# Side-chain changes in a minibinder against elongation factor P

The target was elongation factor P from Spirochaetota.

Target sequence: MLSTNEIKVGTAFMFEGSPFIVQKMLGQKAGRQGITVKLRVKNIVTGGTQDLGLDAGEKFDDVDLVEKNVKLSYIDGDDFHFMDQETYEDVMLSKEDLGDNAGYISPDDDYDVTITYYEGKPVGVKLPINVVRVITYCEPGIKGDTSGKSLKPATLDTGMEVRVPLFCNTDDKIIIDTRDGSFVERAKDK

Starting binder sequence: MREEIERKMSKMSKEKLNVYWNIKMGDIEPGDVDEDRFLMYQEIANEFTEEEQELIVEILYERYAQ

A model of the two together, with the target as the first chain:
Amino acid sequence: MLSTNEIKVGTAFMFEGSPFIVQKMLGQKAGRQGITVKLRVKNIVTGGTQDLGLDAGEKFDDVDLVEKNVKLSYIDGDDFHFMDQETYEDVMLSKEDLGDNAGYISPDDDYDVTITYYEGKPVGVKLPINVVRVITYCEPGIKGDTSGKSLKPATLDTGMEVRVPLFCNTDDKIIIDTRDGSFVERAKDK
Amino acid sequence: MREEIERKMSKMSKEKLNVYWNIKMGDIEPGDVDEDRFLMYQEIANEFTEEEQELIVEILYERYAQ
């Protein structure tokens, strides 16, 4: 049981029969009845975003979320098979369930992945912020070019396309930020 | 001017410099990053002149090219 004054960014709560997670605190207003809060929230099931106003002293049920720590074992078509690191059971998510996350991971990696469930349905995936990938194709680099303020497309060993500096080459190992696919740096001996 | 800029950059985190660089390179938009990373970008954008910021971008490109 949560109250309005306990709700902050990252809090999950039930509202009108649906589970929400707070993305942003939009404002607080002190009044005679206490603190009123405006929030931007995301529906955990539908992914839809909306703004809510909560009155002081309102009470909300907690959201019952289950997290599993897993590692990717193999990919079968569009089916990504993970191994639960506590139970060693198979955990399967489709490429659709993973969305953009699918392009950051490979069975050859040893990255920890966290999957969040609501009522048995996968509703969240958390990857390491940085991952190492190999460029399998990009236009040849221009050695010594320091004047370029442009990026070029590159295909990763997972099939994902990212944008990289002009000095990158096919077969380079690079570090990618999994939050937005941005280039971090070239990886050295990893 | 370059030496002074490099000295100031040496006191900044890799993440701050990388976020700034990716925004300036046009790969990510300032509005698409979280508030903490947006603040990192703003700190550089507000502290340095346009000429200094252009030099920062060049220095970072050279570093990433290594």
């Amino acid at each position: 049981m949560l109250s309005t004054n306990e709700i902050k960014v990252g809090t999950a709560f039930m509202f009108e029969g649906s589970p929400f997670i707070v993305q942003k605190m939009l404002g607080q207003k002190a009044g005679r009845q206490g603190i009123t809060v405006k929030l931007r929230v995301k529906n955990i099931v539908t992914g839809g975003t909306q703004d809510l106003g909560l009155d002081a002293g309102e009470k909300f049920d907690d959201v019952d979320l289950v997290e599993k720590n897993v590692k990717l074992s193999y990919i079968d078509g569009d089916d990504f098979h993970f191994m639960d690191q506590e139970t060693y059971e198979d955990v399967m998510l489709s490429k659709e369930d993973l969305g953009d996350n699918a392009g950051y991971i490979s069975p050859d990696d040893d990255y920890d992945v966290t999957i969040t469930y609501y009522e048995g349905k996968p509703v969240g995936v958390k990857l390491p912020i940085n991952v190492v990938r190999v460029i399998t194709y990009c236009e040849p680099g221009i050695k010594g070019d320091t004047s370029g303020k442009s990026l070029k497309p590159a295909t990763l060993d997972t099939g994902m396309e990212v944008r990289v500096p002009l000095f990158c080459n096919t077969d380079d190992k690079i570090i990618i930020d999994t939050r937005d696919g941005s280039f971090v740096e070239r990886a050295k001996d990893k | 001017m370059r030496e002074e800029i490099e000295r100031k950059m040496s006191k900044m985190s890799k993440e701050k410099l990388n976020v700034y660089w990716n925004i300036k390179m046009g790969d990510i938009e300032p509005g698409d990053v979280d508030e903490d990373r947006f603040l990192m970008y703003q700190e550089i954008a507000n502290e340095f002149t346009e000429e200094e910021q252009e030099l920062i971008v060049e220095i970072l490109y050279e570093r990433y090219a290594q």

Every structure here was computed, and every binding outcome was inferred from those models without any measurement.

## Step 1: Asp32Glu

Lengthening the binder's Asp32 to glutamate gave a predicted loss against the starting design, which remained the baseline. The aspartate sat in a loop with no consistent target contact, and the variant could not be placed reliably, so the contacts offered no explanation.

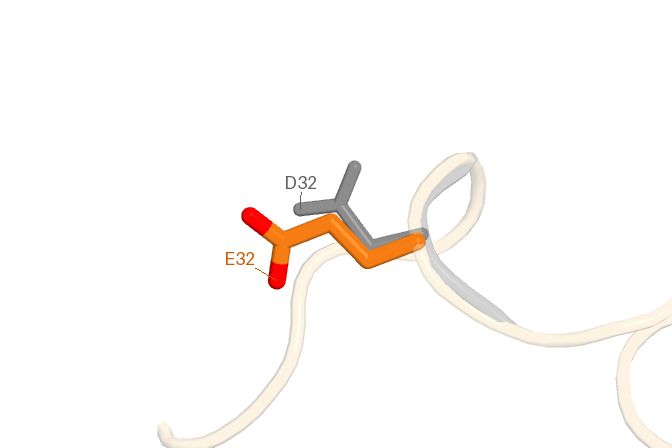
Asp32Glu overlaid on the baseline pose, with the old side chain gray and the new one orange; target residues, blue in other close-ups, are too distant to appear. Each close-up shows one of several predicted models, with close polar atoms joined by dashes; the text goes by what most predictions agree on, which may be fewer bonds.

## Step 2: Asn18Tyr

Asn18Tyr, in the binder's second helix, was a predicted loss and was dropped. Asn18 had hydrogen-bonded to the backbone of target Phe183 and Val184 while resting against Val184. The variant had no dependable pose; a large ring probably could not reproduce the bonds that a compact amide made to this strand.

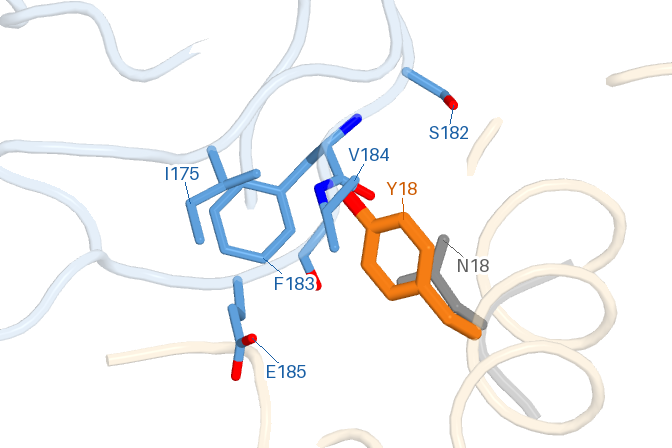
Asn18Tyr overlaid on the baseline pose, beside target Ser182, Phe183, Val184 and Glu185.

## Step 3: Met12Ile

Met12Ile left predicted binding essentially unchanged, and the baseline kept methionine. This binder loop residue had made no lasting contact with the target, which may be why another hydrophobic side chain mattered little, although the variant's placement was uncertain.

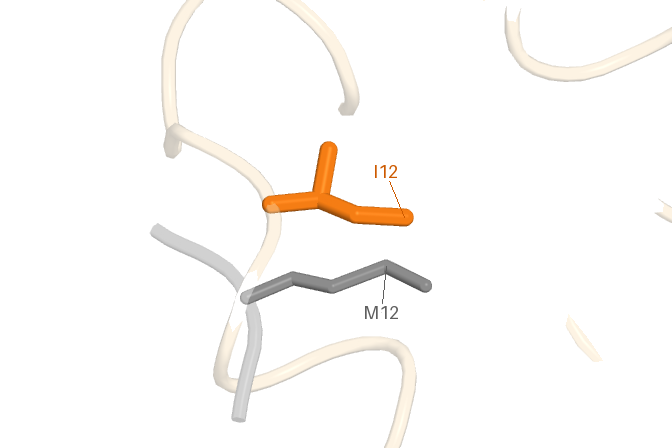
Met12Ile, with no target residue near enough to show.

## Step 4: Ala65Leu

A predicted loss followed Ala65Leu in the binder's fourth helix, so alanine stayed. Ala65 had lain against target Phe167, with its backbone hydrogen-bonded to target Arg186. The leucine variant found no convincing pose, perhaps because the extra bulk prevented that close approach.

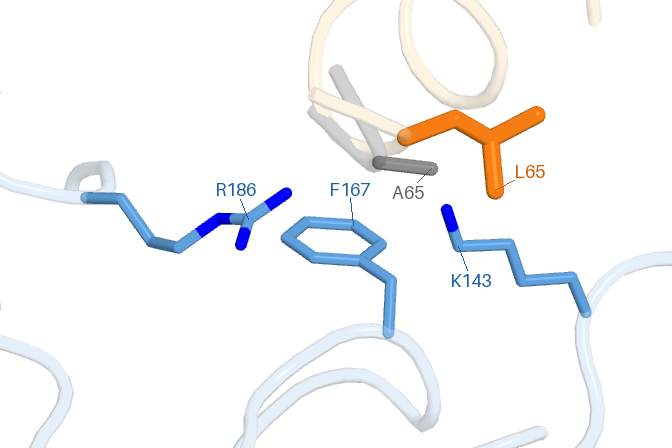
Ala65Leu with target Lys143, Phe167 and Arg186.

## Step 5: Asn22Gln

Asn22Gln, in the binder's second helix, came out as a predicted loss and was set aside. Asn22 had touched target Ser182 and hydrogen-bonded to the backbone of Phe183. Glutamine carries the same amide one methylene farther out, which may have spoiled the bond geometry, but the variant's model was too uncertain to tell.

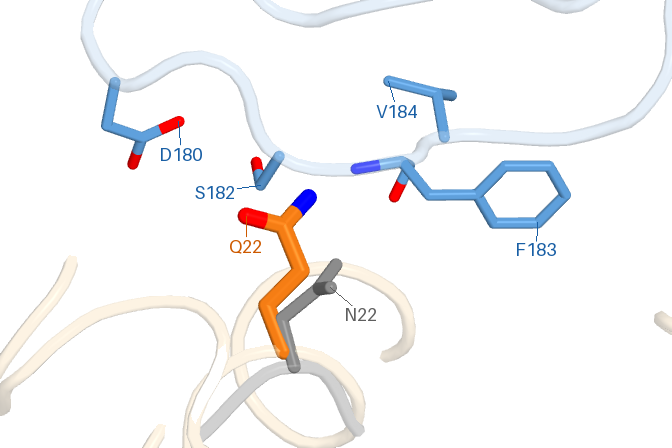
Asn22Gln superposed on the baseline pose, near target Asp180, Ser182, Phe183 and Val184.

## Step 6: Val57Trp

Val57Trp produced a predicted loss, leaving the baseline as it was. Val57, in the binder's fourth helix, had no regular partner on the target, and the variant's position was unresolved. The much larger indole might have crowded the binder's own helices or the nearby target loop.

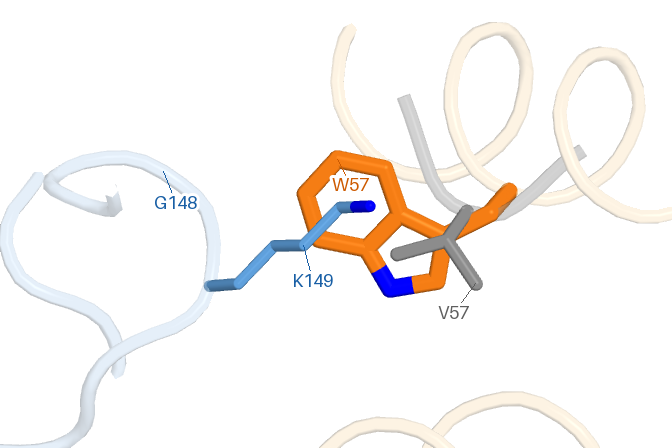
Val57Trp with target Gly148 and Lys149.

## Step 7: Ala65Val

With Ala65Val the binder took a predicted loss, and the change was discarded. No trustworthy pose showed whether alanine's contacts with target Phe167 and Arg186 survived. Valine adds bulk right beside the backbone and suits a helix less well, and either could have contributed.

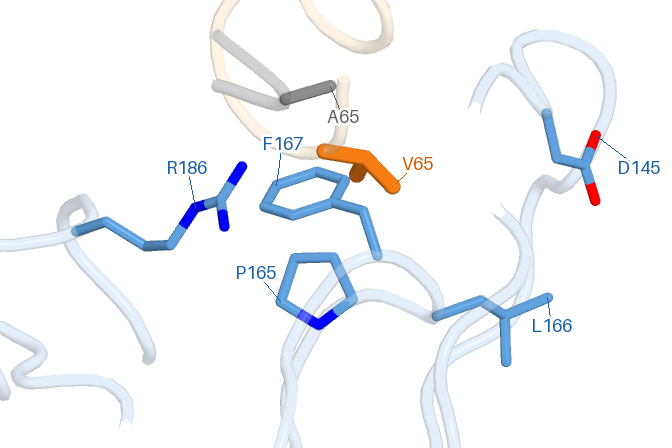
Ala65Val overlaid on the baseline pose, near target Pro165, Leu166, Phe167 and Arg186.

## Step 8: Ala65Tyr

Ala65Tyr also registered a predicted loss and was not kept. An aromatic ring on the binder could in principle stack with target Phe167, but no well-defined complex emerged. The space that held alanine's methyl group was presumably too small for it.

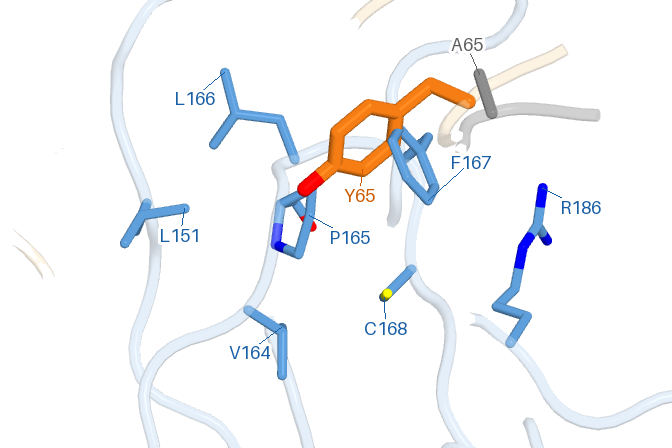
Ala65Tyr superposed on the baseline pose, with target residues including Pro165, Phe167, Cys168 and Arg186.

## Step 9: Ala65Ile

Ala65Ile brought another predicted loss, and the binder retained alanine. Like the leucine, valine and tyrosine variants, this one could not be positioned with confidence. Their shared feature was greater size, suggesting that a small residue let the helix meet target Phe167 while keeping its backbone within reach of Arg186.

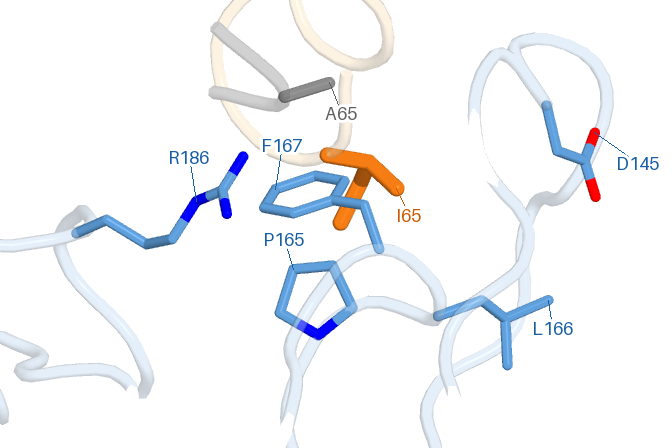
Ala65Ile overlaid on the baseline pose, near target Asp145, Pro165, Phe167 and Arg186.

## Step 10: Glu35Leu

Glu35Leu, in the binder's third helix, gave a predicted gain and became the baseline. Glu35 had leaned on target Lys24 and formed a salt bridge with it. Leu35 made no persistent target contact, while elsewhere binder Met25 picked up target Gly148.

The local contacts did not account for the gain. An exposed salt bridge often barely repays the cost of desolvating its charges, and giving this one up may have let the binder settle differently.

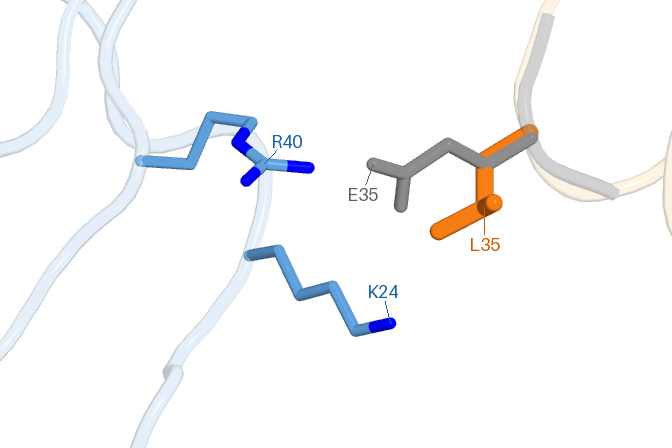
Glu35Leu with target Lys24 and Arg40, the previous binder superposed on the new pose.

## Step 11: Met25Arg

Met25Arg, in the binder's second helix, caused a large predicted loss and was dropped. The methionine had nestled along target Gly148, Lys149, Ser150 and Leu151, whereas the variant had no reliable placement. A flexible nonpolar side chain probably suited this stretch better than a positive charge brought close to Lys149 and the hydrophobic Leu151.

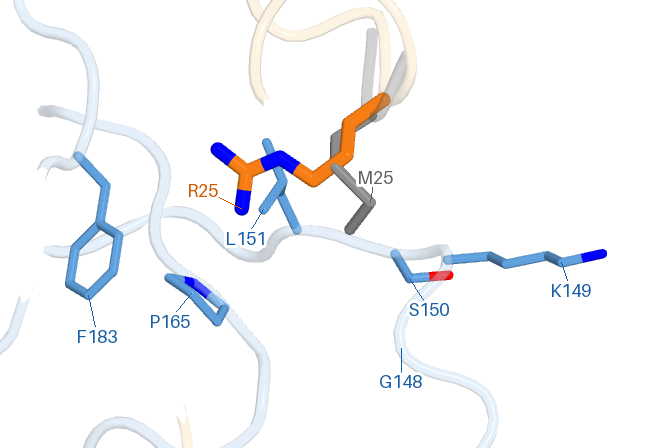
Met25Arg overlaid on the baseline pose, beside target Gly148, Lys149, Ser150 and Leu151.

## Step 12: Asp32Glu

Asp32Glu, now made in the binder carrying Leu35, yielded a predicted gain and was carried forward. Asp32 had lacked a stable contact, and Glu32 only grazed the target's Lys24 and Met25, but the surrounding loop became engaged. Binder Gly31 formed a backbone-to-backbone hydrogen bond with target Gly27, the backbone of binder Val33 bonded to target Gln28, and binder Asp34 met target Lys8. Binder Met25 lost its contact with target Gly148.

The same change had been a predicted loss in step 1, and the two backgrounds differed only at position 35. Removing that nearby glutamate may have allowed the loop bearing Glu32 to lie along the target strand.

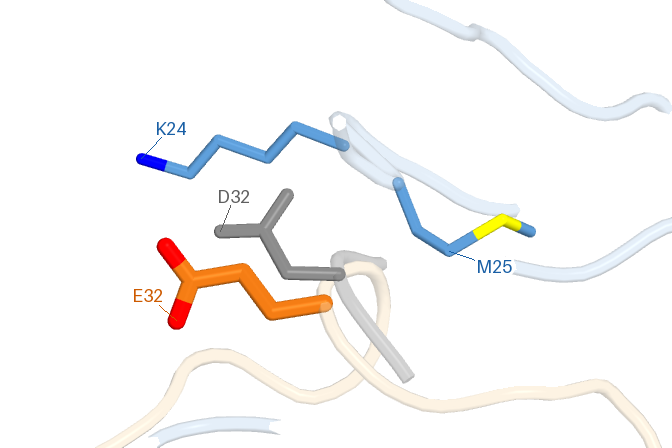
Asp32Glu with the target's Lys24 and Met25, the previous binder superposed on the new pose.

## Step 13: Asp27Glu

Asp27Glu made no appreciable predicted difference, so the baseline stood. In this binder loop, Asp27 had contacted target Leu151 and Arg163. Glutamate kept both, reached Ser182 and made a salt bridge with Arg163. The cost of ordering and desolvating a longer charged side chain may have offset those additions.

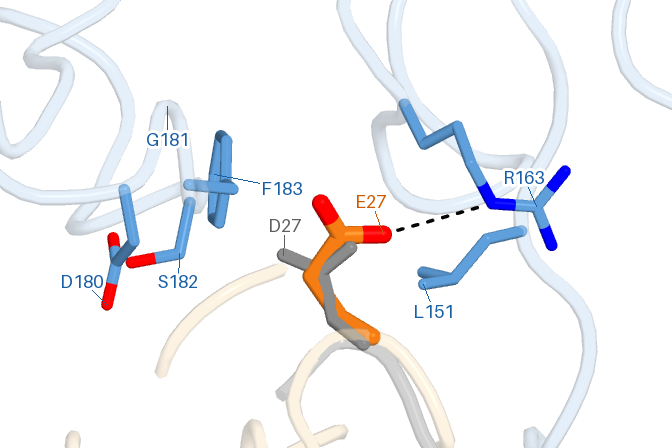
Asp27Glu with target residues including Leu151, Arg163 and Ser182.

## Step 14: Arg37Phe

A large predicted loss came with Arg37Phe in the binder's third helix, and arginine was retained. Arg37 had formed salt bridges with target Asp177 and Asp180, and lay against Arg179 despite their like charges. The variant gave no credible pose. Phenylalanine cannot pair with either carboxylate, the likeliest reason for the loss.

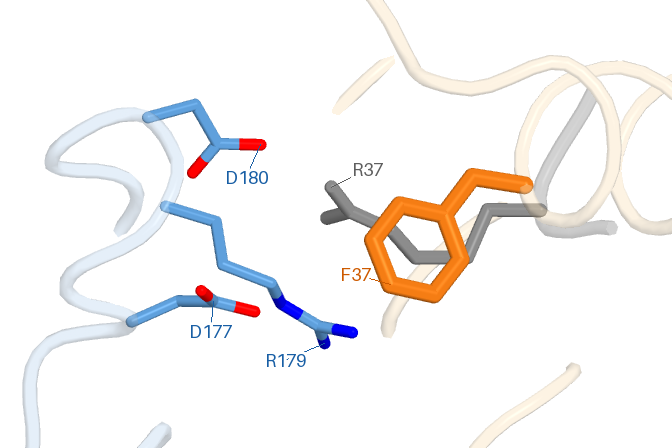
Arg37Phe overlaid on the baseline pose, with target Asp177, Arg179 and Asp180.

## Step 15: Glu54Arg

Reversing a charge in the binder's fourth helix, Glu54Arg led to a large predicted loss and was discarded. Glu54 had only brushed target Lys149, and the variant's pose was uncertain. So slight a contact hardly explained the effect, though turning a longer-range attraction to the lysine into repulsion could have played a part.

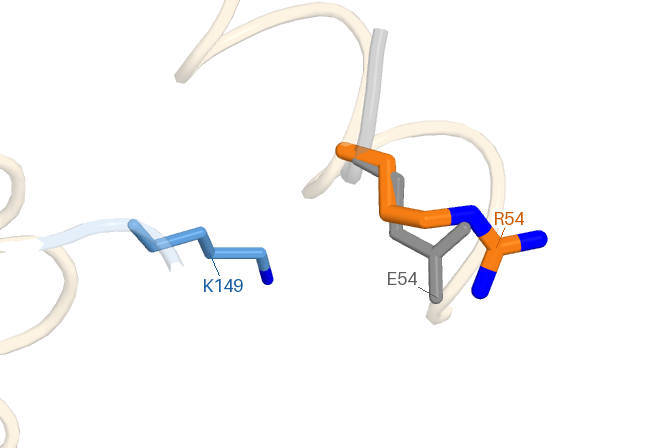
Glu54Arg with target Lys149.

## Step 16: Asp27Ile

Asp27Ile delivered a predicted gain and entered the baseline. Where the binder's aspartate had touched target Leu151 and Arg163, isoleucine touched only Leu151. Nearby, binder Met25 regained target Gly148 and let go of Ser150 and Leu151. Since glutamate's salt bridge had brought no net benefit here, a nonpolar partner for Leu151 seemed to matter more than a countercharge for Arg163.

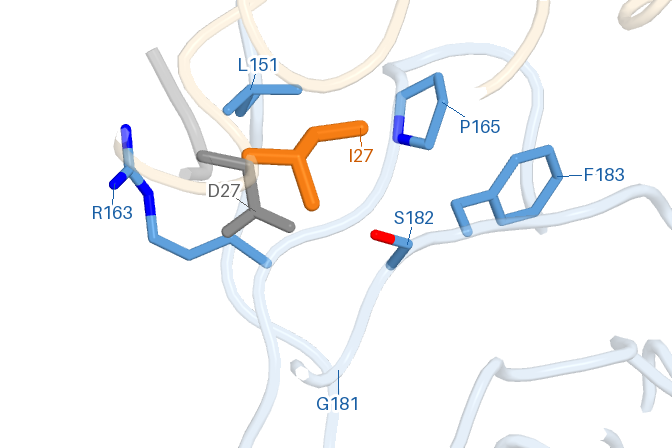
Asp27Ile with target residues including Leu151, Arg163, Pro165 and Phe183.

## The final design: Asp27Ile, Asp32Glu and Glu35Leu

The best design combined Asp27Ile, Asp32Glu and Glu35Leu. It showed a large predicted gain over the start, and its interface was modelled with confidence.

Final binder sequence: MREEIERKMSKMSKEKLNVYWNIKMGIIEPGEVDLDRFLMYQEIANEFTEEEQELIVEILYERYAQ

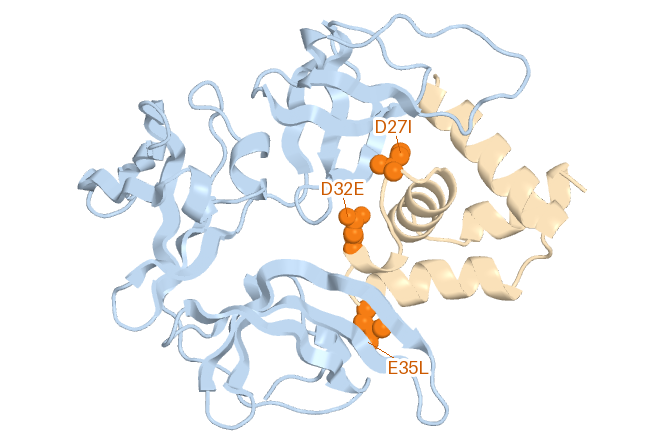
The final complex, with the target pale blue, the binder pale orange and the side chains changed by Asp27Ile, Asp32Glu and Glu35Leu as orange spheres.

## What the predictions favored

The predictions favored short amides at binder positions 18 and 22, bonded to the target backbone around Phe183 and Val184. Beside that strand they favored complementary charges, with binder Arg37 paired to target Asp177 and Asp180. Binder Glu15 bridged to target Arg179, though it was never varied.

Nonpolar side chains were preferred along the target's Gly148 to Leu151 stretch, with methionine at binder position 25 and isoleucine at 27, while position 65 did best as a small alanine against target Phe167. The binder's aromatic Trp21, Tyr61 and Tyr64 together covered target Pro165, Phe167 and Phe183, but their importance went untested.

At the other patch, binder Glu32 was favored only once Leu35 was present. In the final model, binder Val33 and Phe38 met target Gln28, Asp34 met target Lys8, and Leu35 had reached target Asn5.

The models argued against added bulk at binder positions 18, 57 and 65 and a longer amide at 22. They argued most strongly against arginine at 25 or 54, both near target Lys149, and against trading the charge of Arg37 for an aromatic ring.